# Reading the interface between a minibinder and ClpC1

The target surface covered by this binder was a patchwork of helices and loops: a highly charged stretch near the N-terminus, a patch of nonpolar side chains, and a loop bearing histidine, asparagine and tyrosine. It belonged to ClpC1, the ATP-binding subunit of the ATP-dependent Clp protease of *Posidoniimonas polymericola*. All structures and outcomes described here came from computation, and none was measured in a laboratory.

Target sequence: MVKPEKMTDRSRRVLAMAGEEANARGADAVEPQHLLLGLLRDQGLAQCALGNAAGLDYEKYSATLPHPNDQGGPQRELPFSEQSQSALDAAIEELSPLGHNYVGTEHLLLGLARESGGAESLDLASLGTSFSEIRAEVYGILGHDVPQ

Starting minibinder, 75 residues long: QPIPVEALLSEIRDFIRFVRRELRKRSSMSPEEKAHLIRDLDDYIKLAEGSPSREIKRLAVVLRELRDRVRAAPQ

This is the structural model for those sequences.
């Protein structure tokens, strides 16, 4: 699990926005699709990479999901689902090839994209992209060669 | 599509805040921790210096100053 003190302000905000999206839809946990919504709401490197790799923005992606029920009540602090926890763990692993010591929104995106798949999780192929394409966009923005 | 200037500016400023926080709250940094944070800083310096934006290029000065502070931090 990524520690909040190793995260930039923006990456913490992405997780908070993912919680908002989950709450708005009456979910019991923050799922990978909520993490992606959070990344698309943040107007930074990760949102730019998703736009480049898949033509995604918040409105386009949210339209593919069940409409929020506003089942509301107070904003609850929700746990991350097992699949979301796996994405966050992968984000930590994505620090190493870059030689980084912080978790930014780019790392959250890389972890999410790496751990996506399956019927109950994020399906990048249905969005017209892949982990390889998203990684290429992130590394291109950062000026890094993509690992072989 | 190049990254928009505003998005890049926001990302670099966010990272600068992160580094300043690390320097304030840490009494020491191991050589390995320094090396990783310097790599982070080097990447942002390169990104900032390569930008056509004068405002972003000015952030490279701040990033270089922070890199010097990380290098000088006690172990």
């Amino acid at each position: 699990m990524v520690k909040p003190e190793k995260m930039t302000d923006r990456s913490r905000r992405v997780l908070a926005m993912a919680g908002e999206e989950a709450n708005a839809r009456g979910a019991d946990a923050v799922e990978p699709q909520h993490l992606l919504l959070g990344l698309l709401r943040d107007q930074g490197l990760a949102q730019c990479a998703l736009g480049n790799a898949a033509g995604l923005d918040y409105e386009k992606y949210s339209a593919t999901l069940p409409h929020p029920n506003d089942q509301g009540g107070p904003q609850r602090e929700l746990p991350f689902s097992e699949q979301s926890q796996s994405a966050l763990d992968a984000a930590i692993e994505e620090l190493s090839p870059l030689g980084h010591n912080y978790v930014g929104t780019e790392h959250l995106l890389l972890g999410l994209a790496r751990e996506s798949g399956g019927a109950e999780s994020l399906d990048l192929a249905s969005l017209g992209t892949s982990f390889s394409e998203i990684r290429a966009e992130v590394y291109g923005i950062l000026g890094h060669d993509v690992p072989q | 599509q190049p990254i928009p200037v505003e998005a890049l500016l926001s990302e670099i400023r966010d990272f600068i805040r992160f580094v300043r926080r690390e320097l304030r709250k840490r009494s020491s940094m191991s050589p390995e921790e320094k090396a990783h944070l310097i790599r982070d800083l080097d990447d942002y310096i390169k990104l900032a210096e390569g930008s056509p934006s004068r405002e972003i290029k000015r952030l490279a000065v701040v990033l270089r100053e922070l890199r010097d502070r990380v290098r000088a931090a006690p172990q």

The binder met this surface mainly with two helices. Helix 1 ran from the target's Leu45 and Cys48 to its charged stretch around Asp9 and Arg10, while helix 2 lay against the target loop from Gly99 to Tyr102 and reached target His144. Each variant was built on, and compared with, the best design so far, called the template.

## Charged side chains along the two helices

The mutation p.Asp43His was predicted to diminish binding. In the template, Asp43 of binder helix 2 formed hydrogen bonds with the target's His100 and His144 and rested against the latter. The variant could not be placed on the target with confidence, so its contacts were unknown, but another ring may have been hard to fit beside those histidines.

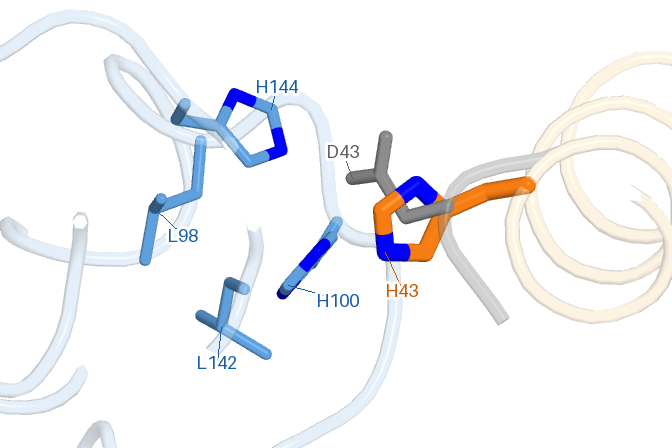
The site of p.Asp43His, with the old side chain in gray, the new one in orange, and target residues including His100 and His144 in blue. Throughout, dashed lines are the polar contacts of just the one model drawn; the discussion ignores those that don't recur across predictions.

On helix 1, p.Arg17Gly also diminished predicted binding. The binder's Arg17 had formed a salt bridge with target Asp9, and no reliable pose emerged with glycine. Glycine has no side chain to reach a partner and tends to destabilize helices, so either effect could have contributed.

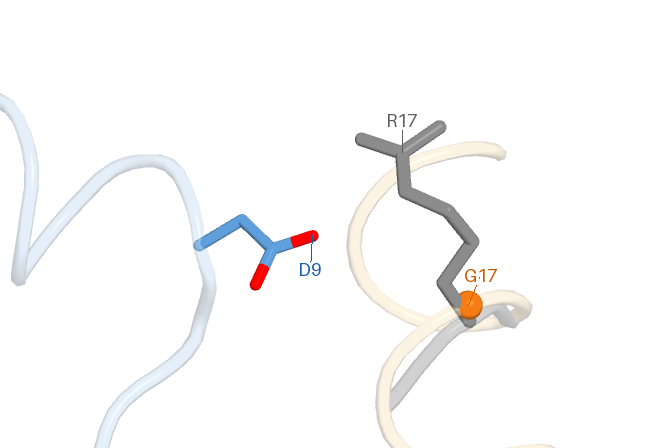
The mutation p.Arg17Gly beside target Asp9.

With p.Asp43Tyr, the prediction was diminished binding. Tyrosine put a large aromatic ring where the binder's aspartate had bonded to target His100 and His144, and the resulting complex was uncertain. As with histidine, crowding was a plausible cause.

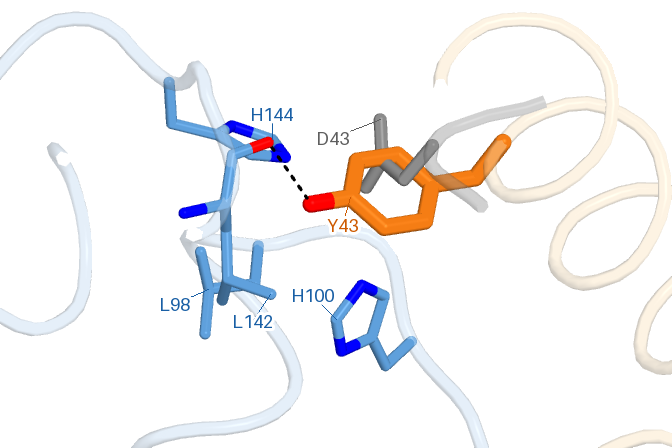
The mutation p.Asp43Tyr among target Leu98, His100, Leu142 and His144.

Modelled binding was diminished by p.Asp14His. Asp14, in the middle of binder helix 1, had hydrogen-bonded to target Thr8 and to the backbone of Asp9 and Arg10, at the start of a target helix. A small carboxylate suits the exposed backbone NH groups of such a site. Histidine probably could not reproduce that fit, although no dependable structure was available to show it.

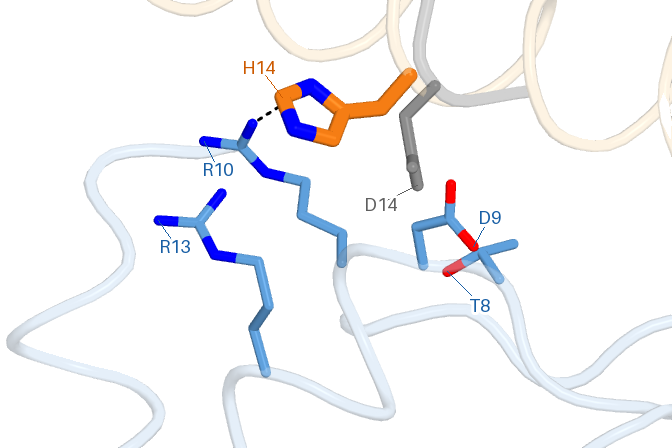
The mutation p.Asp14His with target Thr8, Asp9, Arg10 and Arg13.

The variant p.Asp43Ser left predicted binding about the same. Serine gave up the hydrogen bonds to target His100 and His144 and found no lasting partner. Elsewhere, binder Pro4 settled against target Cys48, and binder Ser10 lost its hydrogen bond to target Arg10. Because the aspartate's bonds seemed dispensable, the earlier losses at this position more likely reflected added bulk. The template kept Asp43.

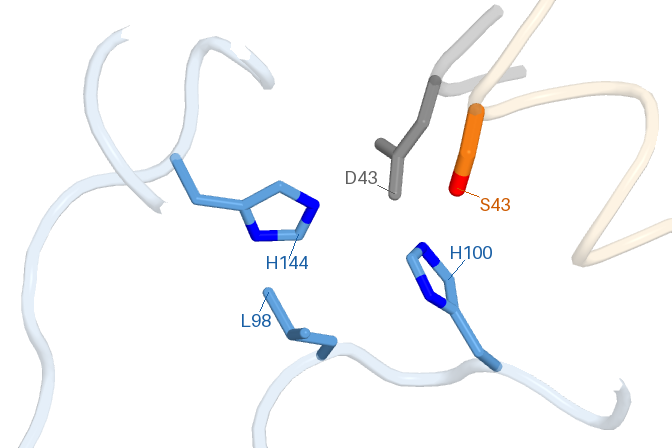
The mutation p.Asp43Ser near target Leu98, His100 and His144.

Further along helix 2, p.Leu47Ala was predicted to diminish binding. The binder's Leu47 had only grazed target Ile141, and the alanine variant gave no trustworthy pose. So faint a contact did not explain the result, though leucine's nonpolar bulk may have supported the packing nearby.

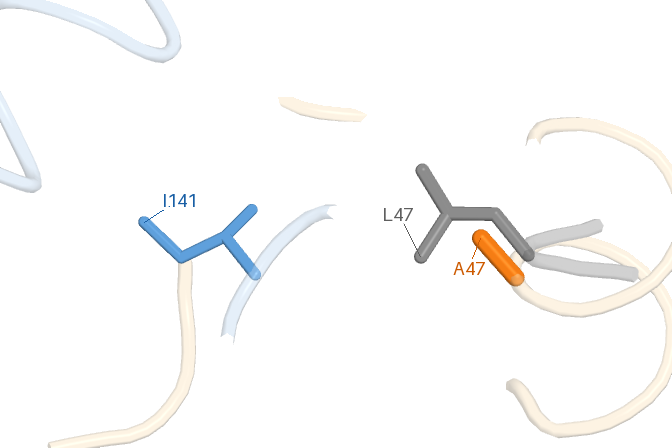
The mutation p.Leu47Ala beside target Ile141.

Together, p.Asp40Glu + p.Leu47Glu diminished computed binding. Asp40 of binder helix 2 had lain against target His100 and Tyr102 and hydrogen-bonded to the backbone of Asn101, while binder Leu47 brushed target Ile141. The variant's position on the target was unresolved. A longer acid could have spoiled the backbone bond, or a new charge could have been unwelcome beside isoleucine, but the effects could not be separated.

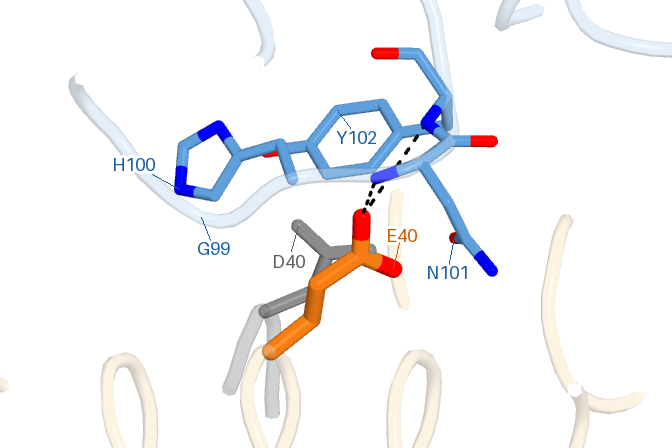
The p.Asp40Glu mutation with target Gly99, His100, Asn101 and Tyr102.

## The middle of helix 1

The mutation p.Glu11Val was predicted to boost binding greatly. The binder's Glu11 had formed a salt bridge with target Arg10, touched Gly44 and Leu45, and hydrogen-bonded to the Leu45 backbone, but it also sat near the target's acidic Asp42 and Glu106. Valine instead nestled against target Leu45 and Leu142. Relief from charge repulsion and better nonpolar packing probably outweighed the lost polar bonds, a reminder to judge a salt bridge together with its surroundings.

Other contacts shifted too. Binder Pro4 and Ala7 now touched target Cys48, and binder Asp14 leaned on target Thr8, while binder Gln1 lost its hydrogen bond to target Asn52 and binder Ile3 left target Leu45 and Cys48. This variant became the template.

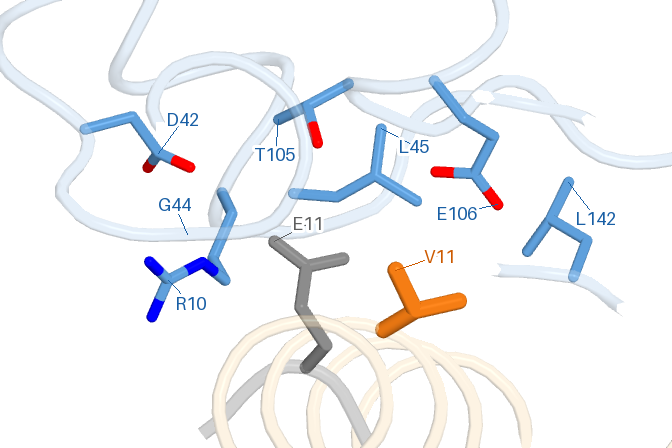
The mutation p.Glu11Val with target residues including Arg10, Asp42, Leu45, Glu106 and Leu142.

On that template, p.Arg17Lys sharply diminished predicted binding. Lysine kept the positive charge but lost the salt bridge to target Asp9 and made no persistent contact, while binder Phe18 lost touch with target Met7. Charge alone was apparently insufficient here, perhaps because arginine reaches further and offers a broader hydrogen-bonding tip.

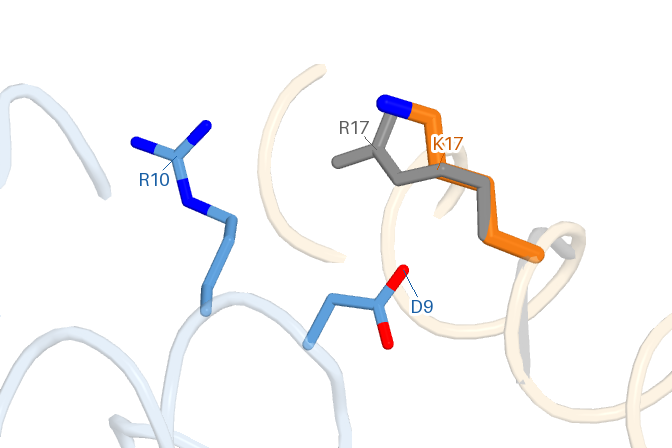
The mutation p.Arg17Lys near target Asp9 and Arg10.

Next door, p.Phe18Thr was predicted to diminish binding severely. The binder's Phe18 ring had spread across target Lys6, Met7, Thr8 and Tyr102, linking the N-terminal stretch to the tyrosine-bearing loop. The threonine variant had no convincing placement, and its short, branched side chain was presumably unable to fill that space.

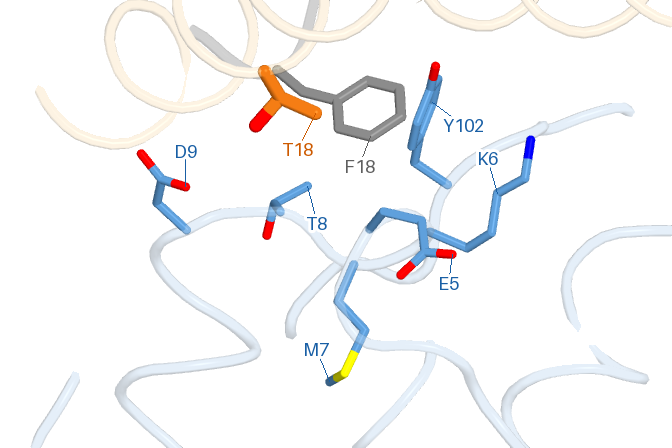
The mutation p.Phe18Thr with target residues including Lys6, Met7, Thr8 and Tyr102.

Computed binding was greatly diminished by p.Asp14Asn. In the template, binder Asp14 touched target Thr8 and Arg10, hydrogen-bonding to the former and to the backbone of the latter. Asparagine is almost the same size, yet it yielded no secure pose. Taken with the histidine result, this suggested that the site needed the charged carboxylate itself, with both oxygens available to accept hydrogen bonds.

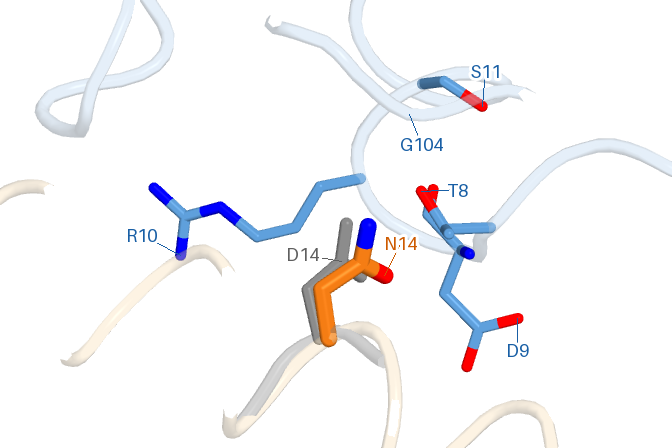
The p.Asp14Asn variant laid onto the earlier design's pose, with target residues including Thr8, Asp9 and Arg10.

## Helix 2 and the ends of helix 1

For p.His36Asp, the prediction was a boost in binding. His36 of binder helix 2 had simply rested against target Asn101. Aspartate preserved that contact and added a backbone hydrogen bond with the same residue, possibly because the smaller side chain let the helix sit more snugly against the loop. Asp36 was carried forward alongside Val11 in the new template.

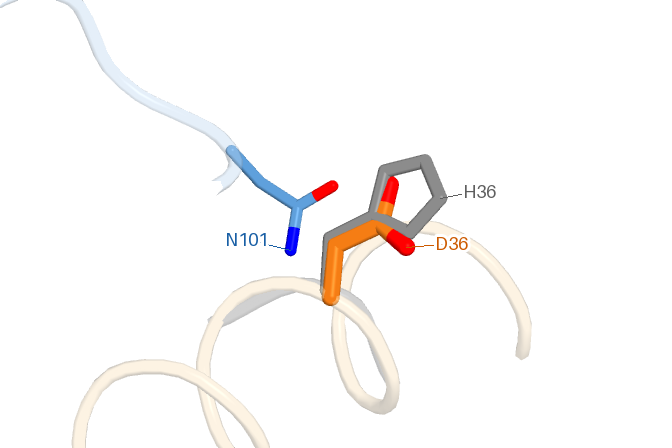
The mutation p.His36Asp beside target Asn101.

The pair p.Ala7Thr + p.Arg21Tyr was predicted to diminish binding by a wide margin. Near one end of helix 1, binder Ala7 had fitted against target Cys48 and Ile141, whereas threonine touched target Gly44 instead. Near the other, binder Arg21 had formed a salt bridge with target Asp9 and hydrogen bonds to the backbone of Glu5 and Met7, despite lying close to target Arg12. Tyrosine held no stable contact there. Binder Ser10 also lost a hydrogen bond to the backbone of target Leu45. Either mutation, or both, could have been responsible.

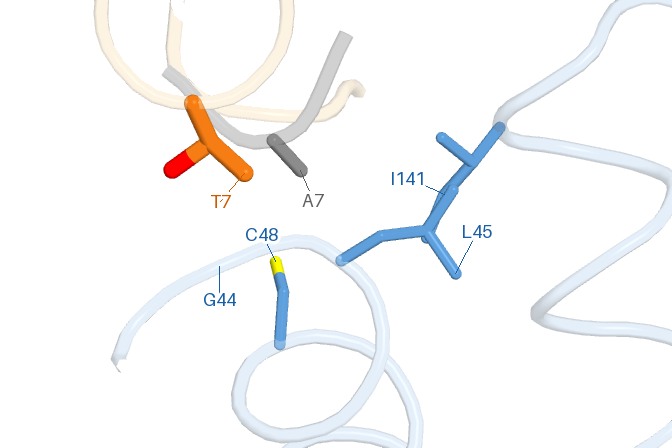
The p.Ala7Thr mutation with target Gly44, Leu45, Cys48 and Ile141.

Back on helix 2, p.Leu47Phe strongly diminished modelled binding. The binder's Leu47 by now lay against target Leu142. Phenylalanine kept that contact and also reached target Gly143, but the bond from binder Ser10 to the backbone of target Leu45 disappeared. The local contacts did not account for so large a loss, although the ring may have nudged the binder out of position.

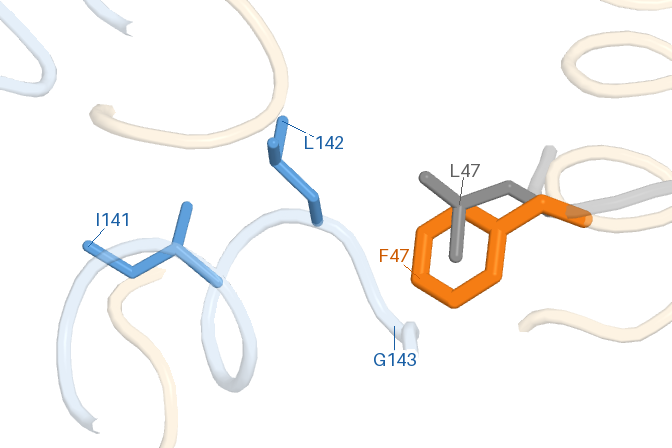
The mutation p.Leu47Phe near target Ile141, Leu142 and Gly143.

Combining p.Pro4Tyr + p.Asp36Gln was predicted to diminish binding greatly. Binder Pro4, near the start of helix 1, had touched target Cys48, and binder Asp36 had supplied packing and a backbone hydrogen bond at target Asn101. No credible arrangement of the complex emerged. Both replacements were larger and might have disturbed a close fit, but neither was tested alone.

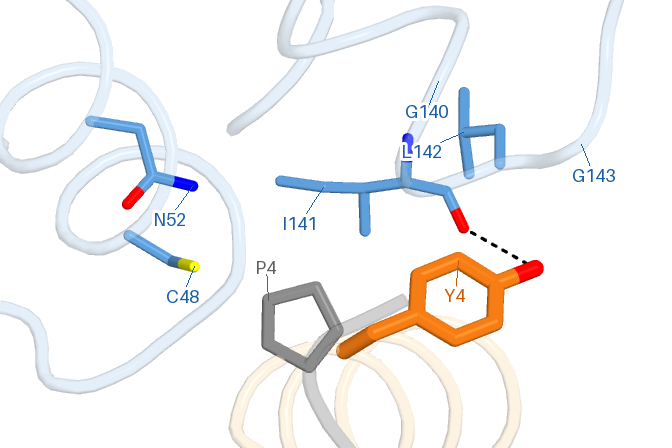
The p.Pro4Tyr mutation with target residues including Cys48, Asn52 and Ile141.

The variant p.Pro4Arg + p.Tyr44His boosted predicted binding. At binder position 4, arginine exchanged proline's contact with target Cys48 for a salt bridge to target Glu137 and packing against Ile141, a pairing suited to its charged tip and long nonpolar stem. On helix 2, binder Tyr44 had hydrogen-bonded to target Tyr102 and Glu106. Histidine retained the bond and packing with Tyr102 but gave up the bond to Glu106. The new salt bridge offered a plausible explanation, yet the gain could be assigned only to the pair. Both mutations entered the template.

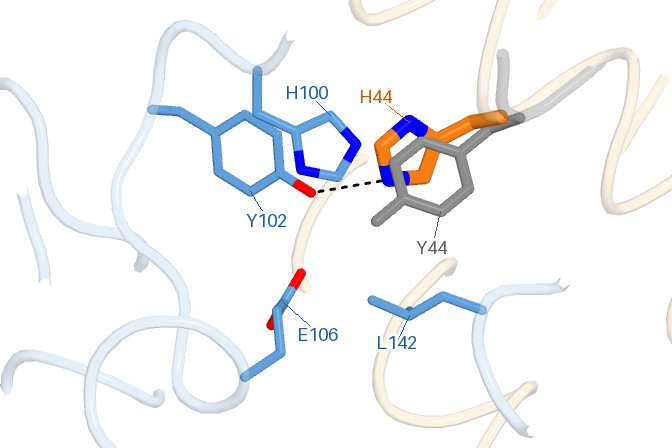
The p.Tyr44His mutation with target His100, Tyr102, Glu106 and Leu142.

## Nonpolar contacts and the binder's termini

Predicted binding was essentially unchanged by p.Leu47Val. Where the binder's leucine had pressed against target Leu142, valine only skimmed Leu142 and His144. Alongside the alanine and phenylalanine results, obtained on earlier templates, this suggested a preference for a medium-sized aliphatic side chain. Leucine was retained.

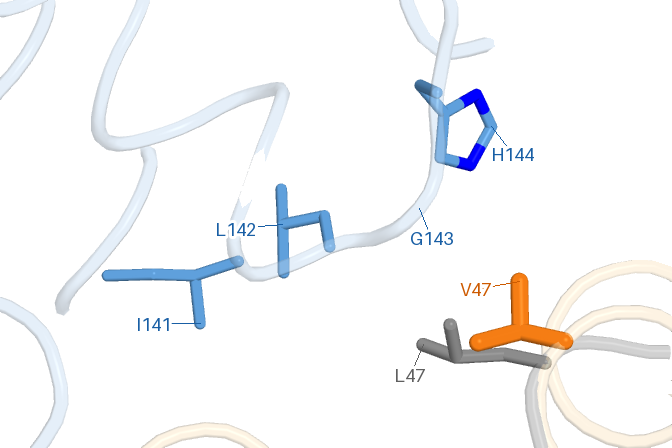
The mutation p.Leu47Val with target Ile141, Leu142, Gly143 and His144.

Near the binder's N-terminus, p.Pro2Ala made no appreciable difference to computed binding. Neither proline nor alanine engaged the target consistently, which fitted a position outside the interface. The template stayed as it was.

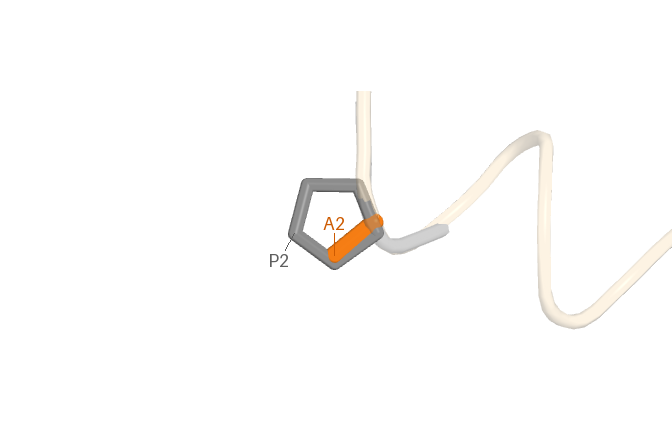
The mutation p.Pro2Ala, with no target residue close enough to be drawn.

With p.Phe18Tyr + p.Gln75Glu, binding was predicted to hold steady. Tyrosine at binder position 18 covered target Lys6, Met7, Thr8 and Tyr102 just as phenylalanine had, consistent with the aromatic ring being the important feature. The binder's C-terminal residue made no sustained target contact as either glutamine or glutamate. Neither mutation was adopted.

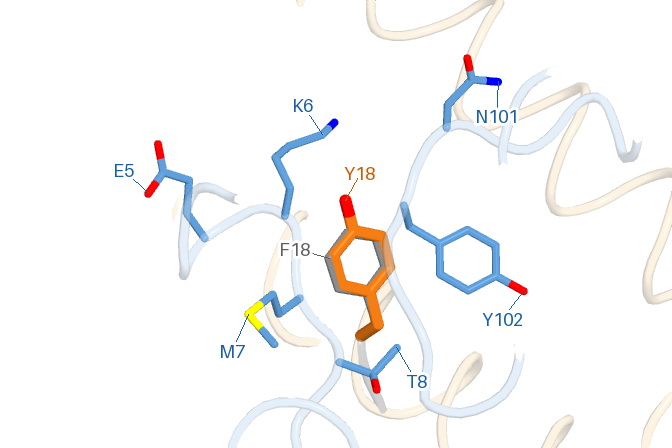
The p.Phe18Tyr mutation with target residues including Lys6, Met7, Thr8 and Tyr102.

## The whole interface

The best design overall carried p.Pro4Arg + p.Glu11Val + p.His36Asp + p.Tyr44His. Together these mutations were predicted to boost binding greatly over the starting design, and the interface was modelled with confidence.

Final sequence: QPIRVEALLSVIRDFIRFVRRELRKRSSMSPEEKADLIRDLDDHIKLAEGSPSREIKRLAVVLRELRDRVRAAPQ

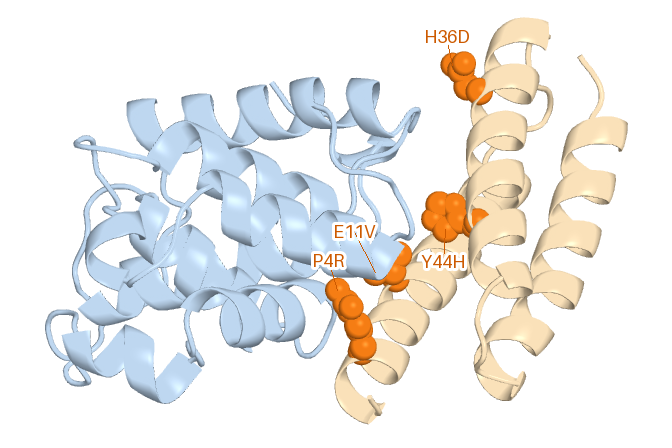
The whole final complex, with the target in pale blue, the binder in pale orange, and the side chains that differ from the start as orange spheres.

On helix 1, the predictions favored a nonpolar patch followed by precisely matched polar and aromatic groups. Binder Val11, against target Leu45 and Leu142, gave the largest gain, and the small binder Ala7 sat against target Cys48 and Ile141. Binder position 14 called for aspartate at target Thr8 and the Arg10 backbone, and position 18 for an aromatic ring between the target's N-terminal stretch and Tyr102. Arginine was preferred at binder position 17, although it was not among the final design's steady contacts. Binder Arg4 and Arg21 paired with target Glu137 and Asp9, respectively, but neither position was tested in isolation.

On helix 2, the predictions favored aspartate at binder position 36 beside target Asn101. Binder Asp40 and His44 held the same target loop, though their individual contributions remained unresolved. Binder position 43 accepted a small polar side chain, aspartate or serine, and position 47 accepted leucine or valine near target Leu142.

The choices that the predictions disfavored in the binder were glutamate at position 11, near the target's acidic residues, histidine or asparagine at 14, glycine or lysine at 17, threonine in place of the ring at 18, bulky rings at 43 or 47, and a side chain as small as alanine at 47.